# Tuning a nanobody against a SufE family protein

The target is a SufE family protein from Sphingomonadales, possibly one domain of it. The site combines a helical surface, carrying both charged and hydrophobic side chains, with neighbouring loops rich in small and polar residues.

Target sequence: MPLLFSDLADEWDAALDSDDRYRALIEFGRRLPPMDPALKTSATKVPGCSADVWVYPLEDNGLLRFQADSNADITRGVVAAIVSLVDGQTPAAILSTPIEAQLEALGLKRHLSANRTQGVPNMIARVREAAQRLAA

Starting nanobody: QVQLQESGGGLVQPGGSLRLSCAASGSISSIEEMGWYRQDPGKGRELVALILSDGLTIYAGSVKGRFTISRDNAKNTVYLEMSSLKPEDTAVYYCNALPDSGGESDNNFWGQGTQVTVSS

This is the structural model for those sequences.
Amino acid sequence: MPLLFSDLADEWDAALDSDDRYRALIEFGRRLPPMDPALKTSATKVPGCSADVWVYPLEDNGLLRFQADSNADITRGVVAAIVSLVDGQTPAAILSTPIEAQLEALGLKRHLSANRTQGVPNMIARVREAAQRLAA
Amino acid sequence: QVQLQESGGGLVQPGGSLRLSCAASGSISSIEEMGWYRQDPGKGRELVALILSDGLTIYAGSVKGRFTISRDNAKNTVYLEMSSLKPEDTAVYYCNALPDSGGESDNNFWGQGTQVTVSS
């Protein structure tokens, strides 16, 4: 049931062409649990994205859980990839996770258009801000 | 703002073919992503096919090899050529456009839908 970044990376690295790569990302995003529509607010919306993206952090016994969604299938896959790297972890683990390096090793920006990746820094900032807040 | 109108749906036998059209009220040349989604009653909308501004196409696995998405910027129209239709393809088909907004994202633009029914 857990959304594992390694599952995306395996499908992505096995992809034969851009169609396969985009489809792997879209299918990965479909694995996100449904986000409660009441949580899709201006407060949870990530700025700077070409599509609507929402990320909601929730504390659970010293761990952070993240609900996320997007109105665009490709972008939902992108936010799912980020969430898969940090969900269910302590603030210290999240803050030490090399999110940018993992996405760079996958080659996300090389294979997706700038419109699909321009919001990635703000998505990462949102999860790190939640970890900083809880660590305080 | 872009308005989208689908056409070309109808009743067809299994194994048959249909061509769906999505006419836009304005230019589609600057829209990053357009596509077709479908919905059975009581279910969420399912991706069928996407076409990106650079011409890249993405298909759901269930339709790859049977459906072809294309765009004609001169006519401001996106097409879905459907072949080898199955009863499972029965749905309302919606055209969708994702605006290239640069951070002031509005929701996707959606058409009103066209019914495709595959039945013997």

All structures and binding outcomes here come from computation, not measurement. Numbering is sequential along each chain, and residues belong to the binder unless marked as the target's. Each step is compared with the parent, the best design so far. Mutations come in pairs, so neither partner can be judged alone.

## CDR3 and the edge of CDR2

Step 1. Adding L98N/N108P to the binder should make binding much weaker. In the parent, L98 packs against target A51 and A72, and N108 hydrogen-bonds to the backbone of target N71. The variant has no reliable pose, perhaps because it gives up both hydrophobic cover and a hydrogen-bond donor.

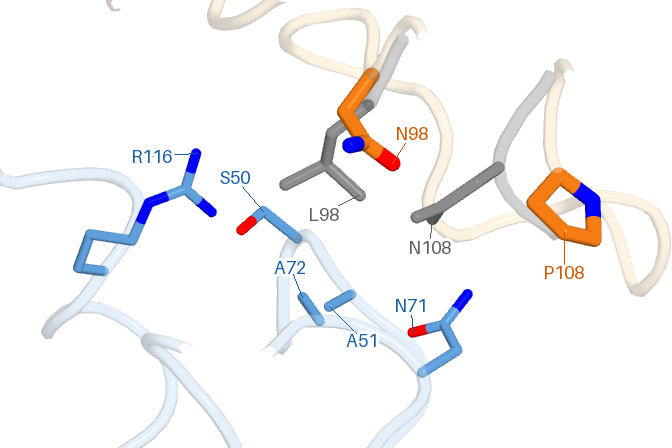
L98N/N108P overlaid on the parent's pose near target A51, N71 and A72, with old side chains gray, new ones orange and target residues blue. In every panel, a dashed line is a polar contact in that particular model; the discussion ignores those that don't recur across predictions.

Step 2. The L56G/N107R variant is thought to be far less able to bind, and its placement is uncertain. Glycine removes the CDR2 side chain resting on target S18 and Y22. Arginine may be too long where N107 only grazes target D52 and N71.

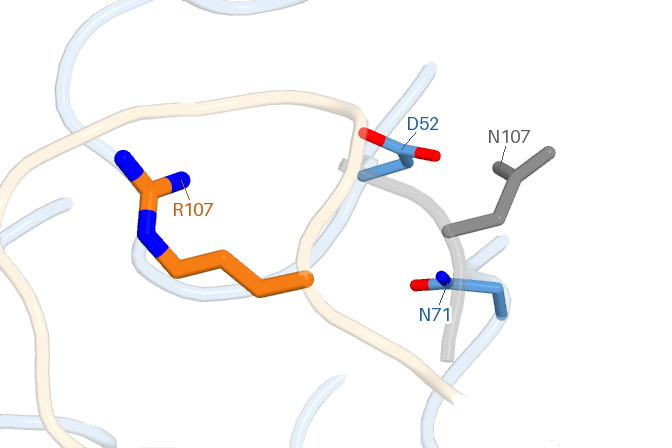
N107R overlaid on the parent's pose beside target D52 and N71.

Step 3. Scoring L98D/D100L suggests much poorer binding, again without a dependable pose. Aspartate would put a charge against target A51 and A72, while leucine cannot reproduce D100's hydrogen bond to target N115.

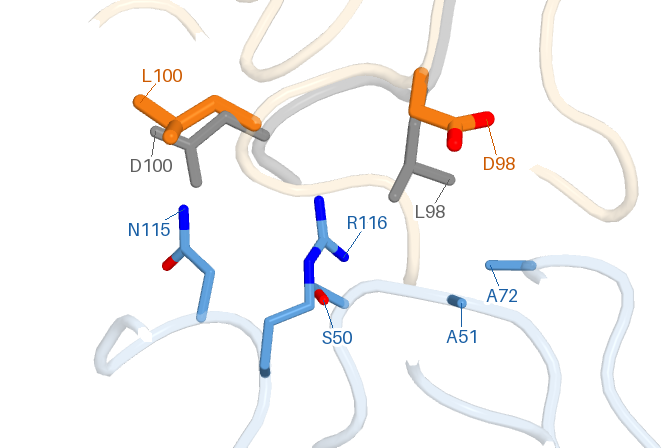
L98D/D100L overlaid on the parent's pose near target A51, A72 and N115.

Step 4. If L98I/S105D is introduced, binding is expected to weaken sharply. I98 packs on target N71 and A72 instead of A51 and A72. D105, like the serine, only skims the surface, but brings a negative charge near target D52. Elsewhere, I58 leaves target R23 and K64 loses its salt bridge to target D20.

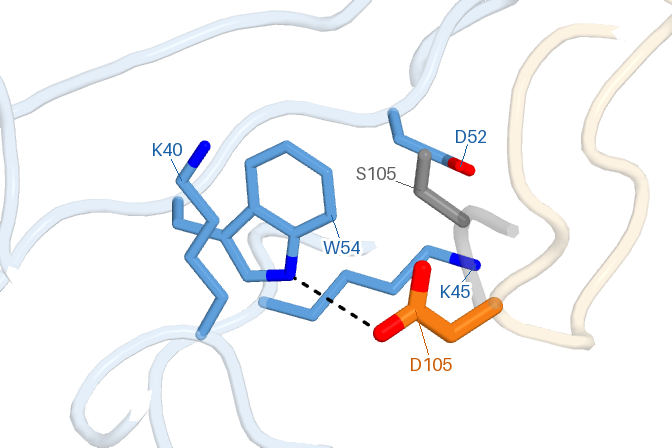
S105D near target K40, K45, D52 and W54, with the parent overlaid on the new pose.

Step 5. In the model, G102P/N108V makes the binder stickier. G102 has no stable contact, whereas proline brushes target C49, S50, N115 and Q118. V108 trades the hydrogen bond to target N71 for packing, and N107 gains a hydrogen bond to the target S50 backbone plus contact with target A51. A better-seated CDR3 may explain the gain. This becomes the parent.

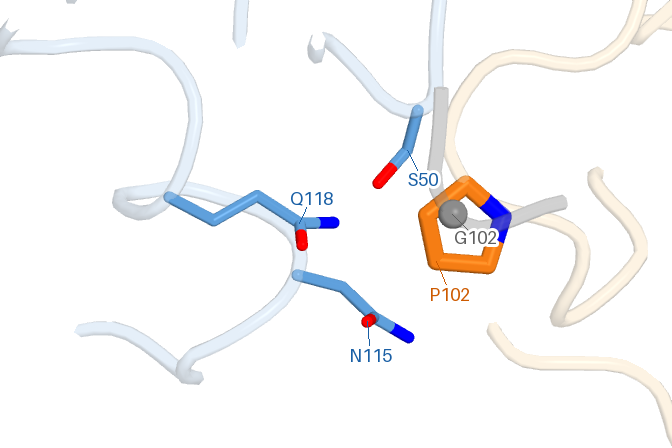
G102P beside target S50, N115 and Q118.

## Around target R116 and the S50 loop

Step 6. Adding E33D/T57L should weaken binding considerably. The shorter D33 keeps the salt bridge to target R116 but no longer packs against it, and position 57 still just grazes target D19. Y59's backbone hydrogen bond to target D19 goes, as do the contacts of I58 with target R23 and E32 with target S113. That outweighs, apparently, L52's new contact with target R116.

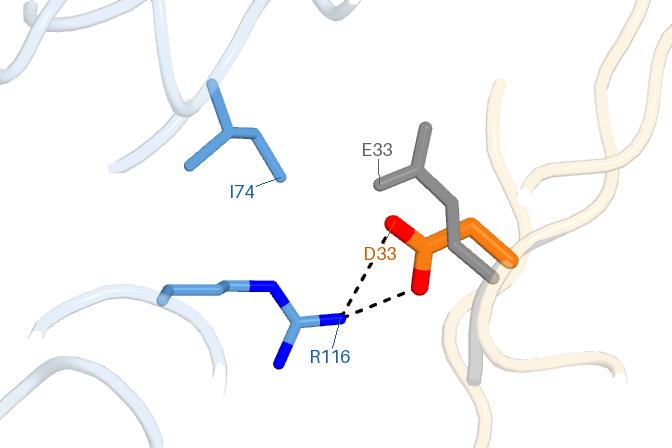
E33D near target I74 and R116.

Step 7. The D100N/N107I variant is predicted to bind far less well and cannot be placed with confidence. In this parent, N107 hydrogen-bonds to target S50, D52 and N71, which an isoleucine side chain cannot do. D100N removes the charge from the partner of target N115.

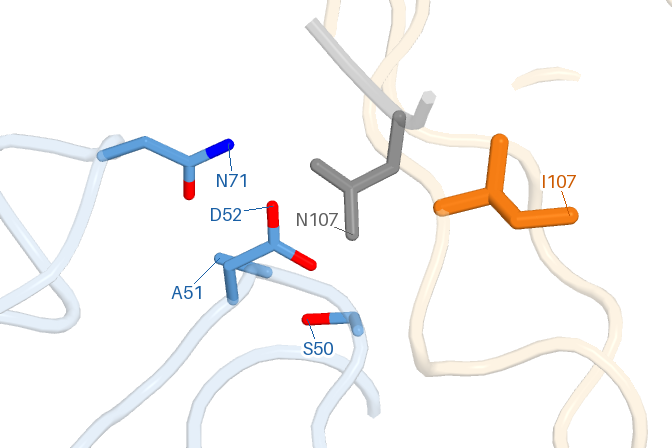
N107I among target S50, A51, D52 and N71.

Step 8. Scoring L52I/L98S suggests a large loss of binding, with no trustworthy pose. Isoleucine moves the branch point of the side chain lying on target Y22, and serine probably covers target A51 less well than leucine.

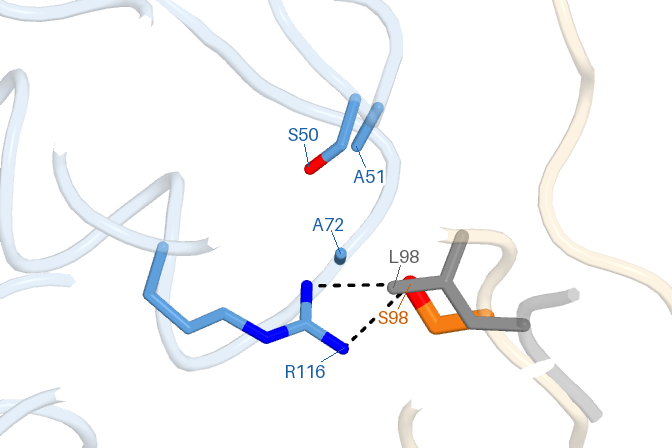
L98S near target S50, A51, A72 and R116.

Step 9. If I31F/P99L is introduced, binding is expected to improve. Neither old residue has a lasting contact. F31 has none either, and L99 only brushes target S50, so the effect is probably indirect, through loop shape. E32 switches its hydrogen bond from target S113 to target S50, L52 reaches target I74, and K64 pairs with target D17, though I58 leaves target R23. Both mutations are carried forward.

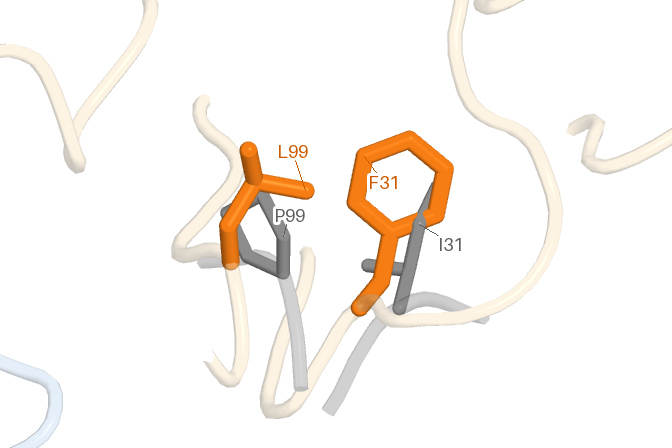
I31F/P99L, with no target residue close enough to be drawn.

## The helical face and CDR1

Step 10. In the model, L52D/L99T leaves the binder much less sticky. D52 forms a salt bridge with target R116 but gives up leucine's packing on target Y22 and I74, while position 99 still grazes target S50. L47 and L50 also come off target I26 and I74, respectively. The new ion pair seems poor compensation for that hydrophobic contact.

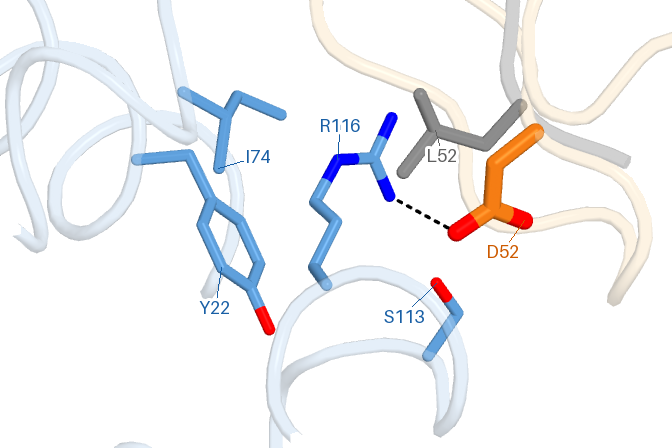
L52D near target Y22, I74 and R116.

Step 11. Adding E32R/L56V should make binding far weaker, and the pose becomes uncertain. E32 hydrogen-bonds to target S50 and pairs with target R116, so arginine would replace attraction with likely repulsion. Valine also shortens the side chain facing target S18 and Y22.

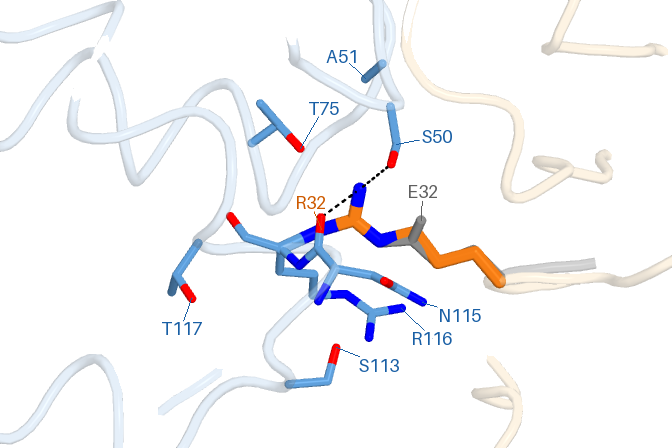
E32R near target S50, N115 and R116.

## CDR3 on the target loops and the CDR2 rim

Step 12. The L98F/P102F variant is thought to be much less able to bind. F98 extends its packing from target A51 to target S50 and A72, and F102 adds target Q118 to proline's contacts with target C49 and S50. But E32 loses its hydrogen bond to target S50 and its packing on target N115 and R116, so the extra bulk may push CDR1 aside.

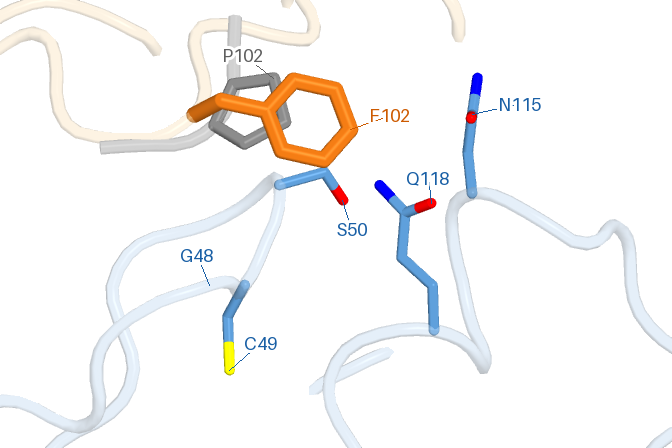
P102F beside target C49, S50 and Q118.

Step 13. Scoring L56S/V108Y suggests roughly unchanged binding, so the parent stays. S56 merely grazes target Y22, where leucine packs on target S18 and Y22. Y108 keeps the packing on target N71, hydrogen-bonds to its backbone and reaches target A72, while N107 loses its bonds to target D52 and N71. Gains and losses may cancel, but leucine at 56 is evidently not indispensable in the model.

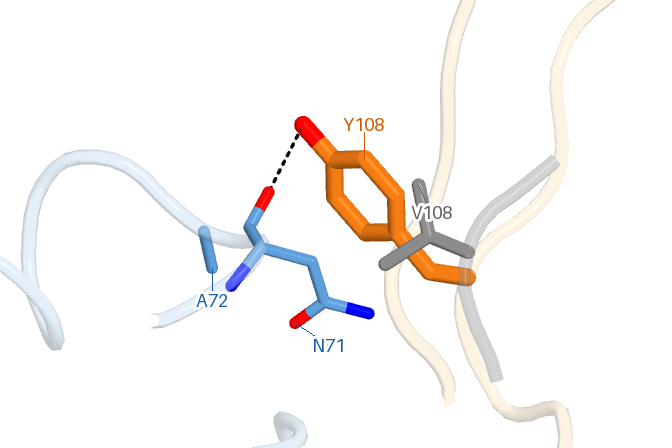
V108Y against target N71 and A72.

Step 14. If L99N/N107W is introduced, binding is predicted to fall steeply, with no convincing pose. L99 has little direct contact to lose, but tryptophan is a bulky substitute for the asparagine bonded to target S50, D52 and N71. Every replacement of N107 so far has come with an uncertain pose, hinting that a compact polar residue fits here.

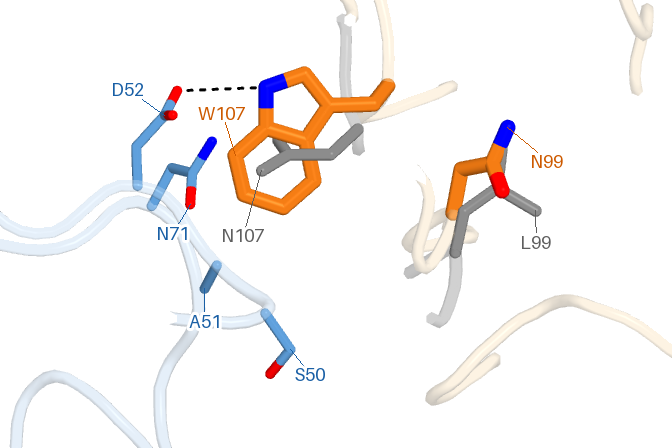
L99N/N107W near target S50, A51, D52 and N71.

Step 15. In the model, Y59F/P102S makes the binder no more or less sticky, and the parent is retained. Position 59 bonds to target D19 and R23 through its backbone, so those bonds survive without the hydroxyl. S102 touches target C49 and S50 more lightly than proline, and D100 loses a hydrogen bond to target S50, at no evident net cost.

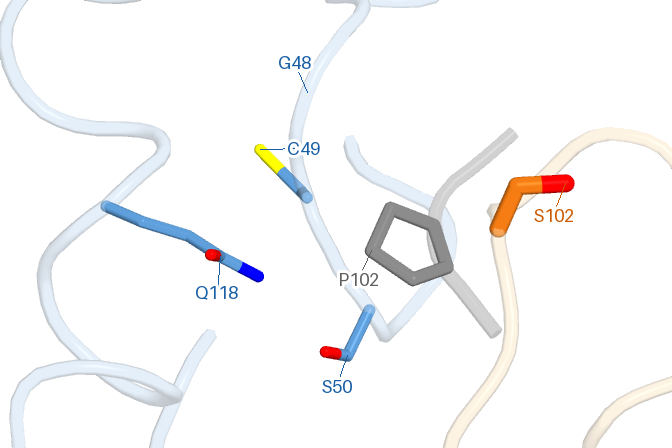
P102S beside target C49 and S50.

Step 16. Adding D54E/S101D should make binding tighter. D54 has no persistent contact, but the longer glutamate reaches target R116 for a salt bridge. D101 makes a backbone hydrogen bond to target S50, which serine only grazes, and L98 also packs there. Some bonds are lost: E33 with target R116, K64 with target D17, and N107 with target D52. Both mutations are kept.

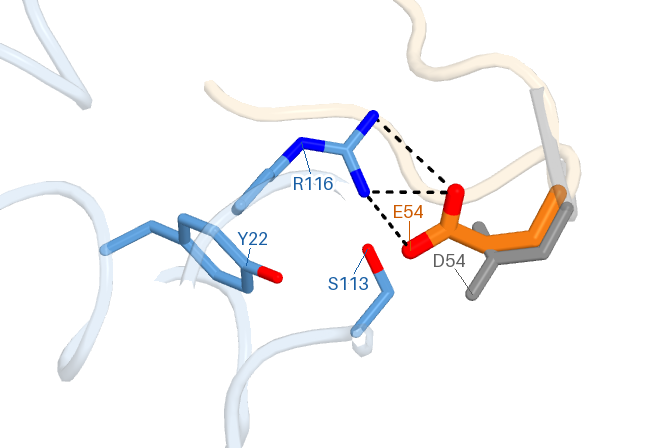
D54E near target Y22, S113 and R116.

## What this target wants from a binder

The best design combines I31F/D54E/P99L/S101D/G102P/N108V. It has a confidently modelled interface and is predicted to bind far better than the start.

Final sequence: QVQLQESGGGLVQPGGSLRLSCAASGSISSFEEMGWYRQDPGKGRELVALILSEGLTIYAGSVKGRFTISRDNAKNTVYLEMSSLKPEDTAVYYCNALLDDPGESDNVFWGQGTQVTVSS

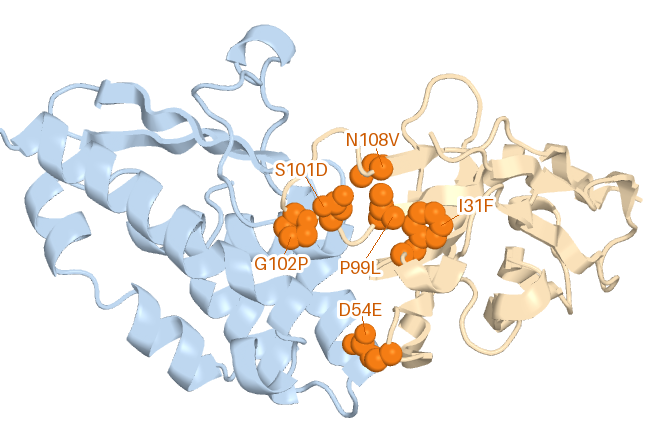
The final complex, with the target pale blue, the binder pale orange and the mutated side chains as orange spheres.

On the helical face, the predictions favor hydrophobic side chains: L47 on target I26, L50 on target I74, and L52 and I58 on target Y22. Around these, Y37 hydrogen-bonds to target D73 and K64 pairs with target D19 and D20. Target R116 suits acids with enough reach, here E32 and E54.

Along the target loops, they favor leucine at 98 over target A51, with D100, the backbone of 101 and N107 hydrogen-bonding to target S50. Position 102 accepts proline or serine, and 108 accepts valine or tyrosine against target N71.

The predictions argue against a positive charge facing target R116, trading L52's packing for a salt bridge, and replacing L98, D100 or N107, although each warning rests on paired mutations.